# Changing a minibinder against a Tahibacter response regulator receiver domain

The target is a response regulator receiver domain-containing protein from Tahibacter.

Target sequence: MKFTLLAEEGSRSSGGASPENHRVLLVEDQPDVARVTALGLAHLGVEVRVAATGSAALEQALAFRPTLVLLDLDLPDFNGHEVARRLRAQREFDAVWLVALTSWNTPDMRQRSVEAGMVEHLAKPIDLDVLARLLARLPRAFL

Starting binder sequence: SPDYKKLIAGMSIKELLRILFKLAHFYYRNHEDMNEEEKRILAEVIEYILERLEKIAEKEKAKKQ

This is the structural model for those sequences.
Amino acid sequence: MKFTLLAEEGSRSSGGASPENHRVLLVEDQPDVARVTALGLAHLGVEVRVAATGSAALEQALAFRPTLVLLDLDLPDFNGHEVARRLRAQREFDAVWLVALTSWNTPDMRQRSVEAGMVEHLAKPIDLDVLARLLARLPRAFL
Amino acid sequence: SPDYKKLIAGMSIKELLRILFKLAHFYYRNHEDMNEEEKRILAEVIEYILERLEKIAEKEKAKKQ
């Protein structure tokens, strides 16, 4: 699902606003939550794809080559930390920001996210300002 | 019933998205305490905002083509 609400005439902008050409893979099994979150991401100028399962996320990551993965920890097929570990086992995803989304933000859950190679642990429901601040912190992929 | 359509008339994309996120947050926190009529009304408001956002996106895309 791609949204072009912020696209401007004359210049191609496919999720490459500030921050630049970031590609976000949103891993969320609830269709309405995914739709709202993807609209917010598109508004912020990034290219977004949605995966509804952990297995779909692993497949789409290879084709889409995201710079950020927003990863719901409660997926129907995999634990979200397992998805993160499987991505980190592949060298091409060493620099990708893996960000956990969870209803439960305990020190233990944060530690497990760190051990799985995730760089941030965010509480659900996520809001537009939190998304904007997260995107602003992403490293530039190319100069 | 509240006249929410007048309230959101003329709102920008940013304002509509902000409201949409707030409504989703409200539902997430309160849905187990909501009756069916309240859920129906909330779903109606959310869908109206989504339709308006889609119309704005279509107009912006048409201008670029």
């Amino acid at each position: 699902m791609k949204f072009t609400l912020l696209a401007e005439e004359g210049s191609r902008s496919s999720g490459g606003a500030s921050p630049e050409n970031h590609r976000v893979l949103l891993v969320e099994d609830q269709p309405d939550v995914a739709r709202v979150t993807a609209l917010g991401l598109a508004h912020l100028g990034v290219e977004v794809r949605v995966a509804a399962t952990g297995s779909a996320a692993l497949e789409q990551a290879l084709a889409f080559r995201p710079t950020l993965v927003l990863l719901d920890l409660d997926l129907p097929d995999f634990n979200g930390h397992e998805v993160a570990r499987r991505l980190r086992a592949q060298r091409e995803f060493d620099a990708v920001w893996l960000v956990a989304l969870t209803s439960w933000n305990t020190p233990d859950m944060r530690q497990r996210s760190v051990e799985a190679g995730m760089v941030e642990h965010l509480a659900k429901p996520i809001d537009l300002d939190v998304l904007a601040r997260l995107l602003a912190r992403l490293p530039r992929a190319f100069l | 019933s509240p006249d929410y359509k007048k309230l959101i008339a003329g709102m920008s994309i940013k304002e509509l998205l902000r409201i949409l996120f707030k409504l989703a947050h409200f539902y997430y926190r309160n849905h187990e305490d909501m009756n069916e009529e309240e859920k129906r009304i909330l779903a109606e408001v959310i869908e109206y905002i989504l339709e308006r956002l889609e119309k704005i996106a279509e107009k912006e895309k048409a201008k670029k083509q």

All structures and outcomes here are computed predictions, not measurements.

## Variant 1: F21K and E47K

F21K with E47K moves predicted binding downward from the starting design. Both changes put lysine on the binder, replacing an aromatic ring in helix 2 and an acid in helix 3. Neither design has a reliable placement on the target, so contacts cannot explain the drop. The starting design remains the running best.

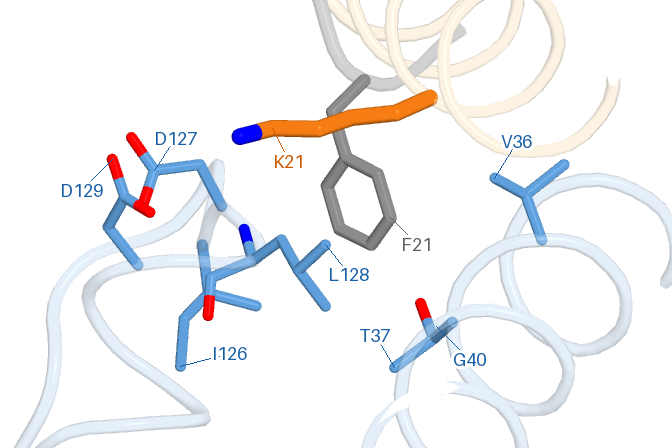
The binder's F21K is shown with the old side chain in gray, the new one in orange, and target residues including V36, I126 and L128 in blue. In every panel, a dashed line is a polar contact in that particular model; some don't hold up in repeat predictions, and the text doesn't count them.

## Variant 2: E47Q and E54I

With E47Q and E54I in place, the binder is predicted to engage the target less well than the running best does. Helix 3 gives up two negative charges for a neutral amide and a branched hydrophobic side chain. The binding geometry is still uncertain, so the loss cannot be traced to a contact. Neither change is kept.

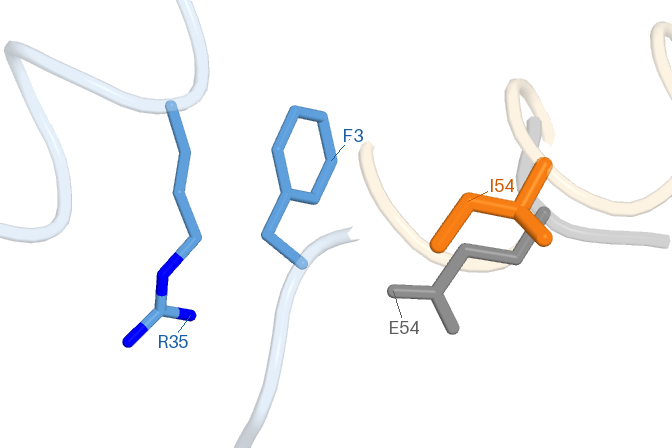
The binder's E54I is shown with target residues F3 and R35.

## Variant 3: L17Q and E60L

The modelled interaction of the L17Q and E60L variant loses strength against the running best. A hydrophobic position in binder helix 2 becomes polar, and a charged one late in helix 3 becomes hydrophobic. Again there is no dependable complex to interpret, and the pair is dropped.

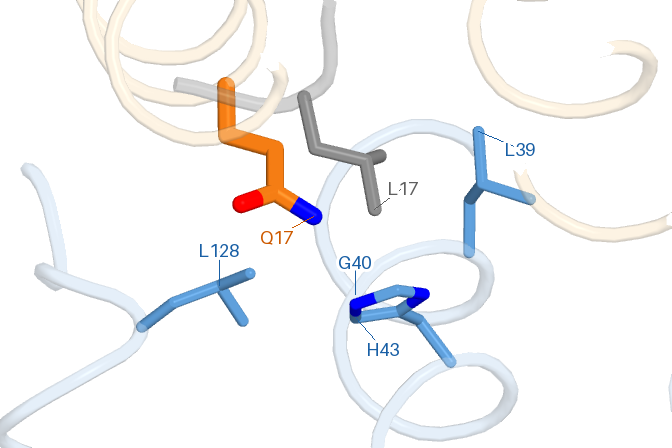
The binder's L17Q is shown with target residues L39, G40, H43 and L128.

## Variant 4: L53A

Variant L53A has far higher predicted affinity than the running best. The binder now takes up a well-defined position, with A53 in helix 3 just grazing target L39.

So light a contact is unlikely to account for the gain by itself. A plausible reading is that leucine is too bulky here, and trimming it to a methyl group lets the helices settle against the target. Without a reliable earlier pose, that remains an inference. L53A is carried forward in the new running best.

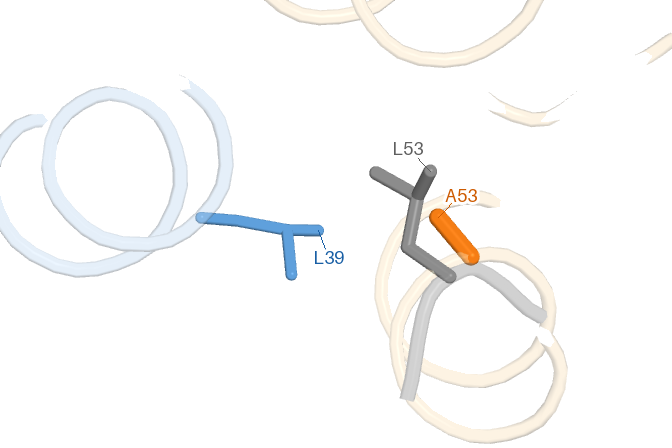
The binder's L53A is shown beside target L39, with the earlier binder laid onto the variant's pose.

## Variant 5: L20M and H25R

L20M with H25R greatly weakens predicted binding. Both sit in binder helix 2, where M20 rests against target V36 just as the leucine does. Binder H25 lies against target P125 and hydrogen bonds to the backbone of I126. Arginine keeps the proline contact but exchanges the hydrogen bond for a salt bridge with target D127.

An exposed salt bridge competes with water and may not repay the cost of ordering a long side chain. The more flexible methionine could also be responsible, and both changes are discarded.

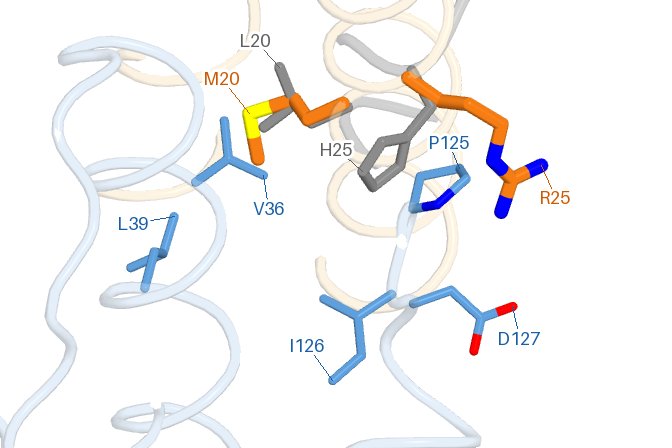
The binder's H25R and L20M are shown with target residues V36, L39, P125, I126 and D127.

## Variant 6: M11N and L17K

The binder with M11N and L17K is a much weaker predicted hit than the running best, and it loses its defined position on the target. In the running best, binder M11 sits in a loop with no consistent target contact, while L17 in helix 2 nestles among target L39, G40, H43 and L128.

Putting a charge into that largely nonpolar patch is the likelier problem, although an effect of M11N on the binder's fold cannot be excluded. Neither is kept.

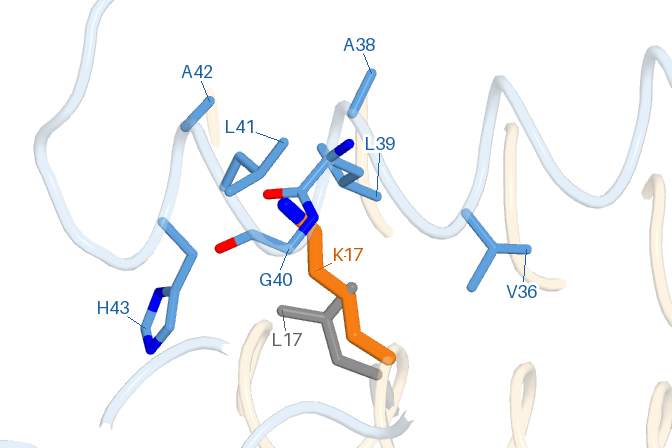
The binder's L17K is shown near target residues including L39, G40 and H43, with the variant laid onto the earlier design's pose.

## Variant 7: F21Y and F26L

For F21Y with F26L, the direction of predicted binding is downward. Binder F21 reaches target V36 and T37 on one side and D127, L128 and L131 on the other. Tyrosine adds I126 but loses T37 and L131. Target L128 also loses its contact with binder L17 and gains one with K14.

Binder position 26, also in helix 2, has no lasting target contact with either side chain. The added hydroxyl at 21 may fit poorly in a mostly hydrophobic site, but the changes are not separated. The running best stands.

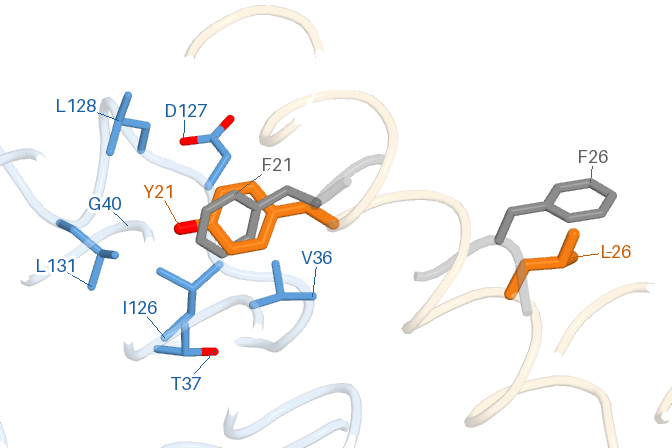
The binder's F21Y and F26L are shown with target residues including V36, T37, I126, L128 and L131.

## Variant 8: I13Y and L17N

With I13Y and L17N in place, predicted engagement is far worse than for the running best, and the binder can no longer be placed reliably. Binder I13, in helix 2, only brushes target H43, whereas L17 covers the patch around target L39 and L128.

Asparagine is short and polar, so it probably cannot stand in for leucine there. That fits the other polar replacements at 17, though each comes with a second change. The pair is dropped.

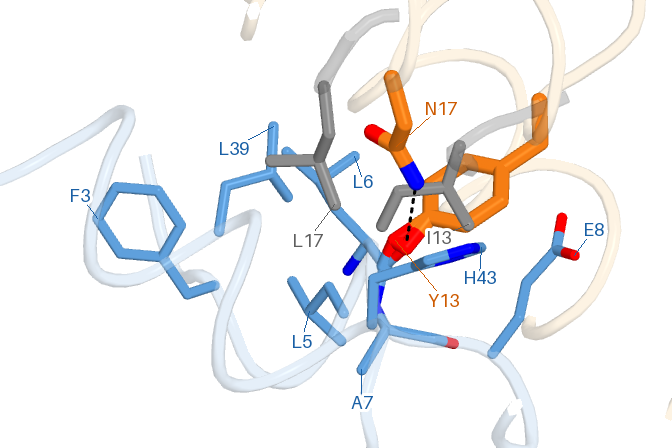
The binder's L17N and I13Y are shown with target residues including F3, L5, L39 and H43.

## Variant 9: K64N

The K64N variant roughly keeps the predicted strength of the running best. Position 64 is at the far end of binder helix 3, where neither lysine nor asparagine makes a persistent target contact. Little effect is expected from such a swap, and it is not carried forward.

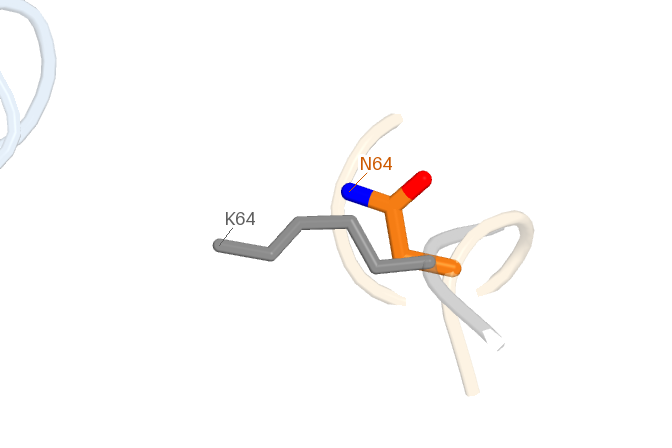
The binder's K64N is shown with no target residue close enough to be drawn.

## Variant 10: A24H and H25A

Predicted affinity for the A24H and H25A variant is higher than for the running best. In effect, the histidine moves one position along binder helix 2, which turns it about a hundred degrees around the helix axis. A24 has no regular target partner, but H24 lies against target D32, V33 and V36. A25 still touches target P125, without the old hydrogen bond to the I126 backbone.

Binder Y28 also gains packing against target K124 and P125. In exchange, binder L17 leaves target L128, binder F21 leaves target T37, and binder R18 loses its salt bridge to target D129. Filling the space at 24 plausibly outweighs those losses, but the credit belongs to the pair. Both join L53A in the running best.

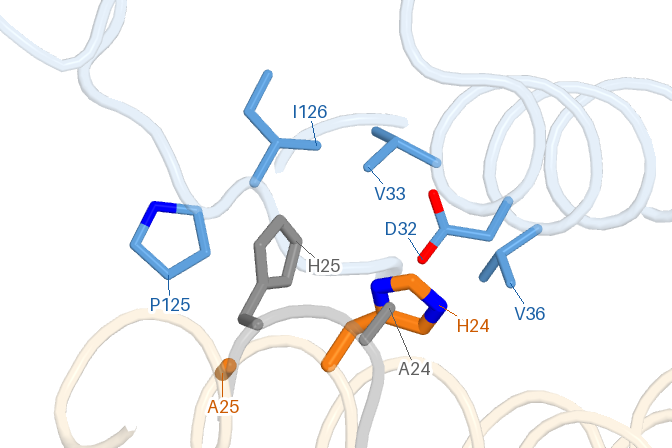
The binder's A24H and H25A are shown with target residues D32, V33, V36, P125 and I126.

## Variant 11: E54D

E54D sharply weakens predicted binding. In binder helix 3, E54 forms a salt bridge with target R35 and also leans on target L39. Aspartate, one methylene shorter, keeps the salt bridge but loses the leucine contact.

Since the charge is unchanged, the result suggests that glutamate's length matters, perhaps because its carbon stem supplies packing while its tip reaches the arginine. E54 stays.

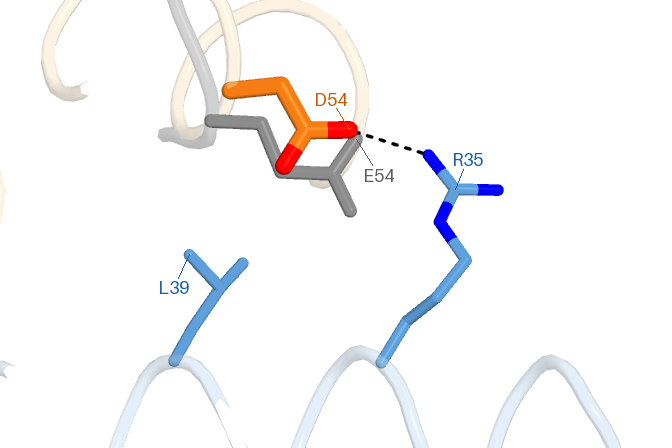
The binder's E54D is shown with target residues R35 and L39.

## Variant 12: L50I and E54D

The binder carrying L50I and E54D is predicted to be a far weaker hit than the running best. In helix 3, L50 contacts target R35 and V36, while I50 contacts R35 and L39. Binder D54 now lacks the salt bridge to R35 and only skims L39.

Elsewhere, binder R18, H24 and R29 gain interactions with target D129, D32 and P125, respectively, and binder L17 loses target G40. E54D alone already causes a large drop, so this variant says little about L50I. The running best is unchanged.

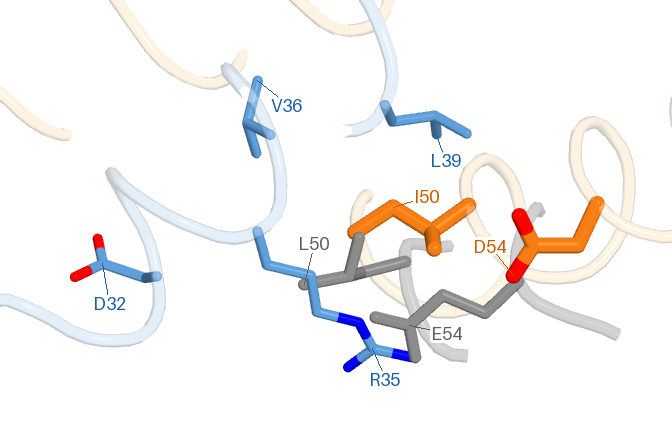
The binder's L50I and E54D are shown with target residues D32, R35, V36 and L39.

## Variant 13: F21I

F21I sends predicted binding steeply downward. In the running best, the binder's F21 ring spans target V36, G40, I126, D127, L128 and L131. Isoleucine reaches only P125 and D127.

The disturbance spreads: binder H24 loses target V33, binder Y28 loses a hydrogen bond to target S103, and binder E47 ends up near the like-charged target D32. Binder I13 does gain packing against target H43. Hydrophobicity alone seems insufficient at 21, where the site probably needs the size and flat shape of the ring. F21 is retained.

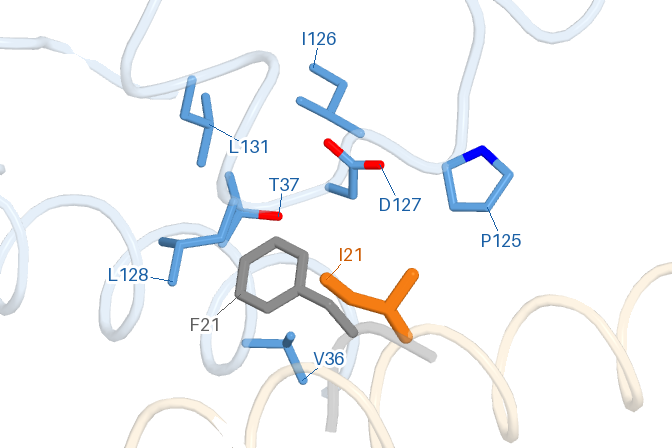
The binder's F21I is shown with target residues including V36, P125, D127, L128 and L131.

## Variant 14: A25F

With A25F in place, modelled engagement of the target is worse than for the running best. Either side chain touches target P125, so the much larger ring finds no additional partner, although binder R18 regains its salt bridge to target D129.

The contacts do not explain the decline. There may simply be little room for bulk beside this target loop. Alanine stays.

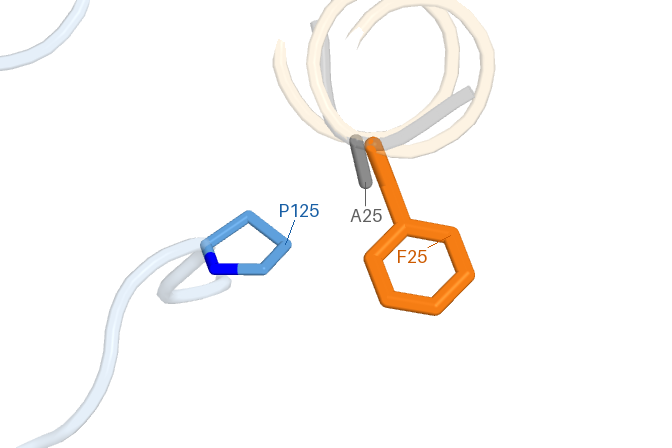
The binder's A25F is shown with target residue P125.

## Variant 15: E54R

The computed interaction of the E54R variant loses strength against the running best. Reversing the charge removes the salt bridge to target R35, and the contact with target L39 becomes marginal.

The penalty is smaller than for E54D, which keeps the salt bridge, so charge is unlikely to be the whole story. Arginine may retain a little of the reach that aspartate lacks. Glutamate offers both reach and a complementary charge, and it is kept.

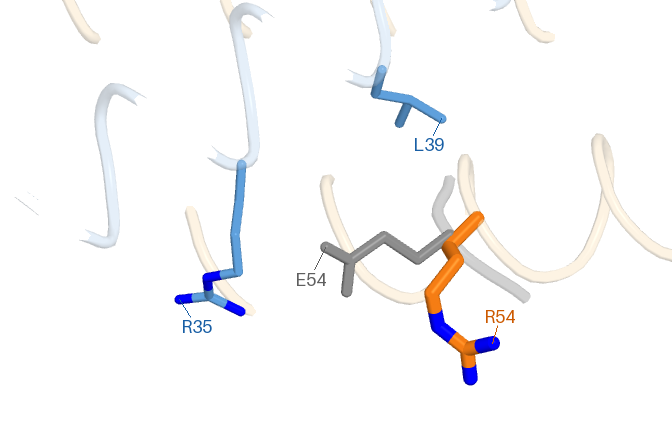
The binder's E54R is shown with target residues R35 and L39.

## Variant 16: L17M

Variant L17M has a predicted affinity similar to that of the running best. Methionine holds on to target L39 and H43 while losing G40. Binder I13, Y28 and R29 pick up contacts with target H43, V33 and P125, respectively.

Set beside the variants with glutamine, lysine and asparagine here, this suggests that position 17 needs nonpolar character more than an exact shape. With no clear gain, leucine remains.

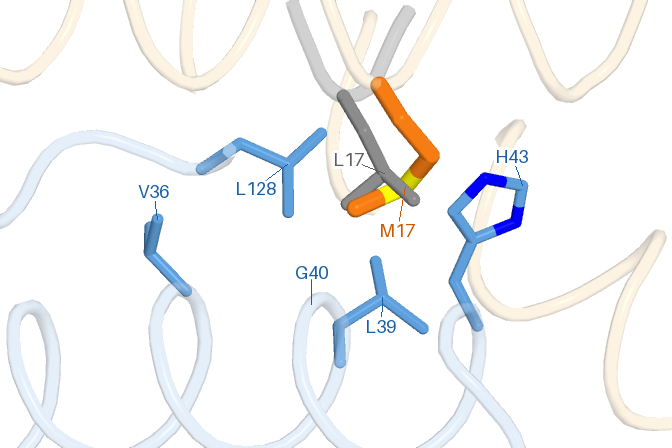
The binder's L17M is shown with target residues V36, L39, G40, H43 and L128.

## Variant 17: F21Q and E47Y

F21Q with E47Y weakens predicted binding by a wide margin. Binder Q21 hydrogen bonds to the backbone of target I126 and L128 and touches D127, but the ring's broad hydrophobic packing is gone. Binder E47 forms a salt bridge with target R35, whereas Y47 rests against D32 instead.

Binder I13, K14 and L50 gain contacts with target H43, L128 and D32, respectively, while binder Y28 loses its hydrogen bond to target S103. The new interactions apparently cannot replace the ring and the salt bridge, though the share of each loss is unknown. Neither change is kept.

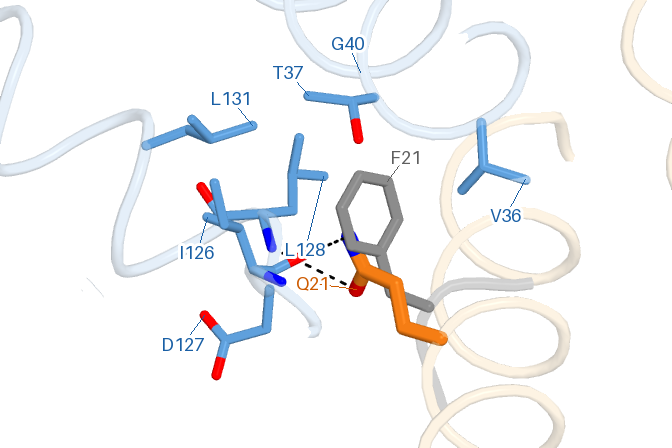
The binder's F21Q is shown with target residues including V36, I126, D127, L128 and L131.

## Variant 18: Y28M and L50I

The binder with Y28M and L50I is a stronger predicted hit than the running best. In helix 2, Y28 hydrogen bonds to target S103 and lies along K124 and P125. Methionine gives up S103 and K124 to sit between V33 and P125, a nonpolar pairing that should suit its flexible chain. Binder I50 keeps leucine's partners, target R35 and V36.

Around them, binder H24 gains a hydrogen bond to target D32, binder R29 meets target P125, and binder A53 settles against target L39, while binder L17 loses target G40. This looks like a closer overall fit, but neither change is tested alone. Both are carried forward.

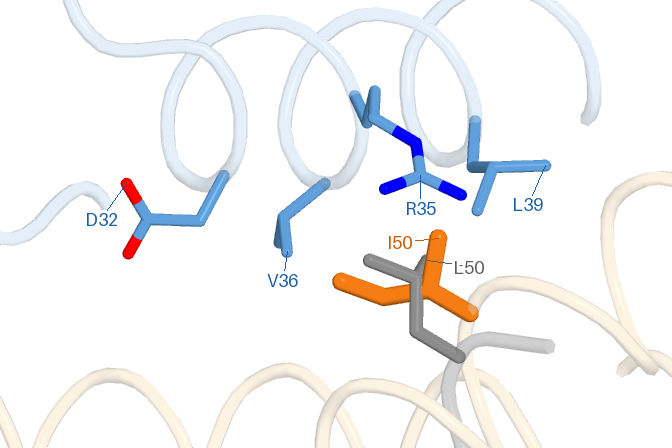
The binder's L50I is shown with target residues D32, R35, V36 and L39.

## Variant 19: E60R and K64N

E60R with K64N moves predicted binding in no clear direction. Both positions lie toward the end of binder helix 3 and have no sustained contact with the target before or after, which probably explains why even a charge reversal is tolerated. Neither change is adopted.

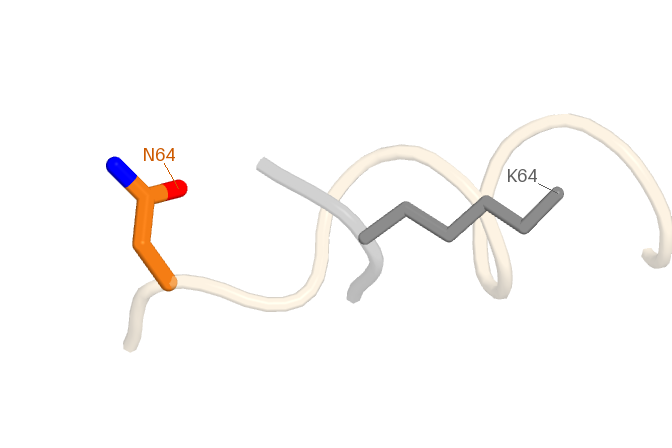
The binder's K64N is shown with the earlier binder laid onto the variant's pose and no target residue near enough to be drawn.

## The overall best and what this target wants

The overall best is variant 18, which carries A24H, H25A, Y28M, L50I and L53A. Its predicted binding is far better than that of the starting design, and its interface is modelled with confidence.

Final binder sequence: SPDYKKLIAGMSIKELLRILFKLHAFYMRNHEDMNEEEKRILAEVIEYIIERAEKIAEKEKAKKQ

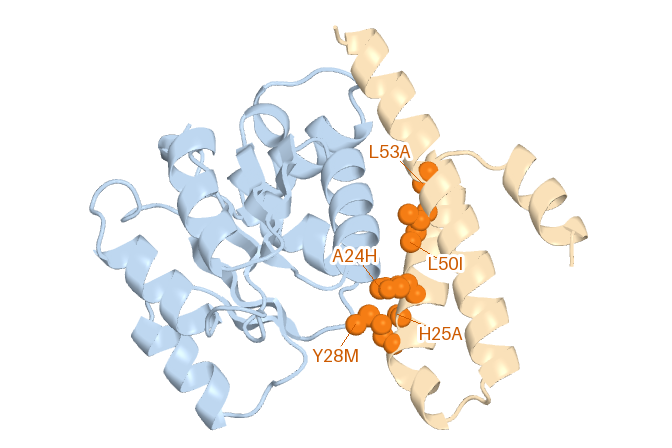
The whole final complex is shown with the target in pale blue, the binder in pale orange, and side chains that differ from the start as orange spheres.

The predictions favor a binder that lays a mostly hydrophobic helix between the target helix running from D32 to H43 and the target stretch from P125 to L131. Binder F21 is central, with a phenyl ring that touches both sides. Binder position 17 does best with leucine or methionine against target L39 and H43, and binder L20 covers target V36. Further along, the favored combination is histidine at 24 against target D32, V33 and V36, a small alanine at 25 beside target P125, and methionine at 28 between target V33 and P125. Those three residues all arrive through paired changes, so their individual contributions are less certain.

On binder helix 3, the predictions favor glutamates at 47 and 54 around target R35, with E54 long enough to reach target L39 as well. They also favor an aliphatic side chain at 50 against target R35 and V36, and a small one at 53, where alanine alone brings the largest predicted gain.

The modelled results argue against polar or charged residues at binder position 17, replacing the phenyl ring at 21, bulk at 25 or 53, and shortening or reversing the acid at 54. Extra salt bridges or hydrogen bonds do not rescue the variants that lose central packing, and the changes at binder positions 60 and 64 make little predicted difference to a binder that is already well placed.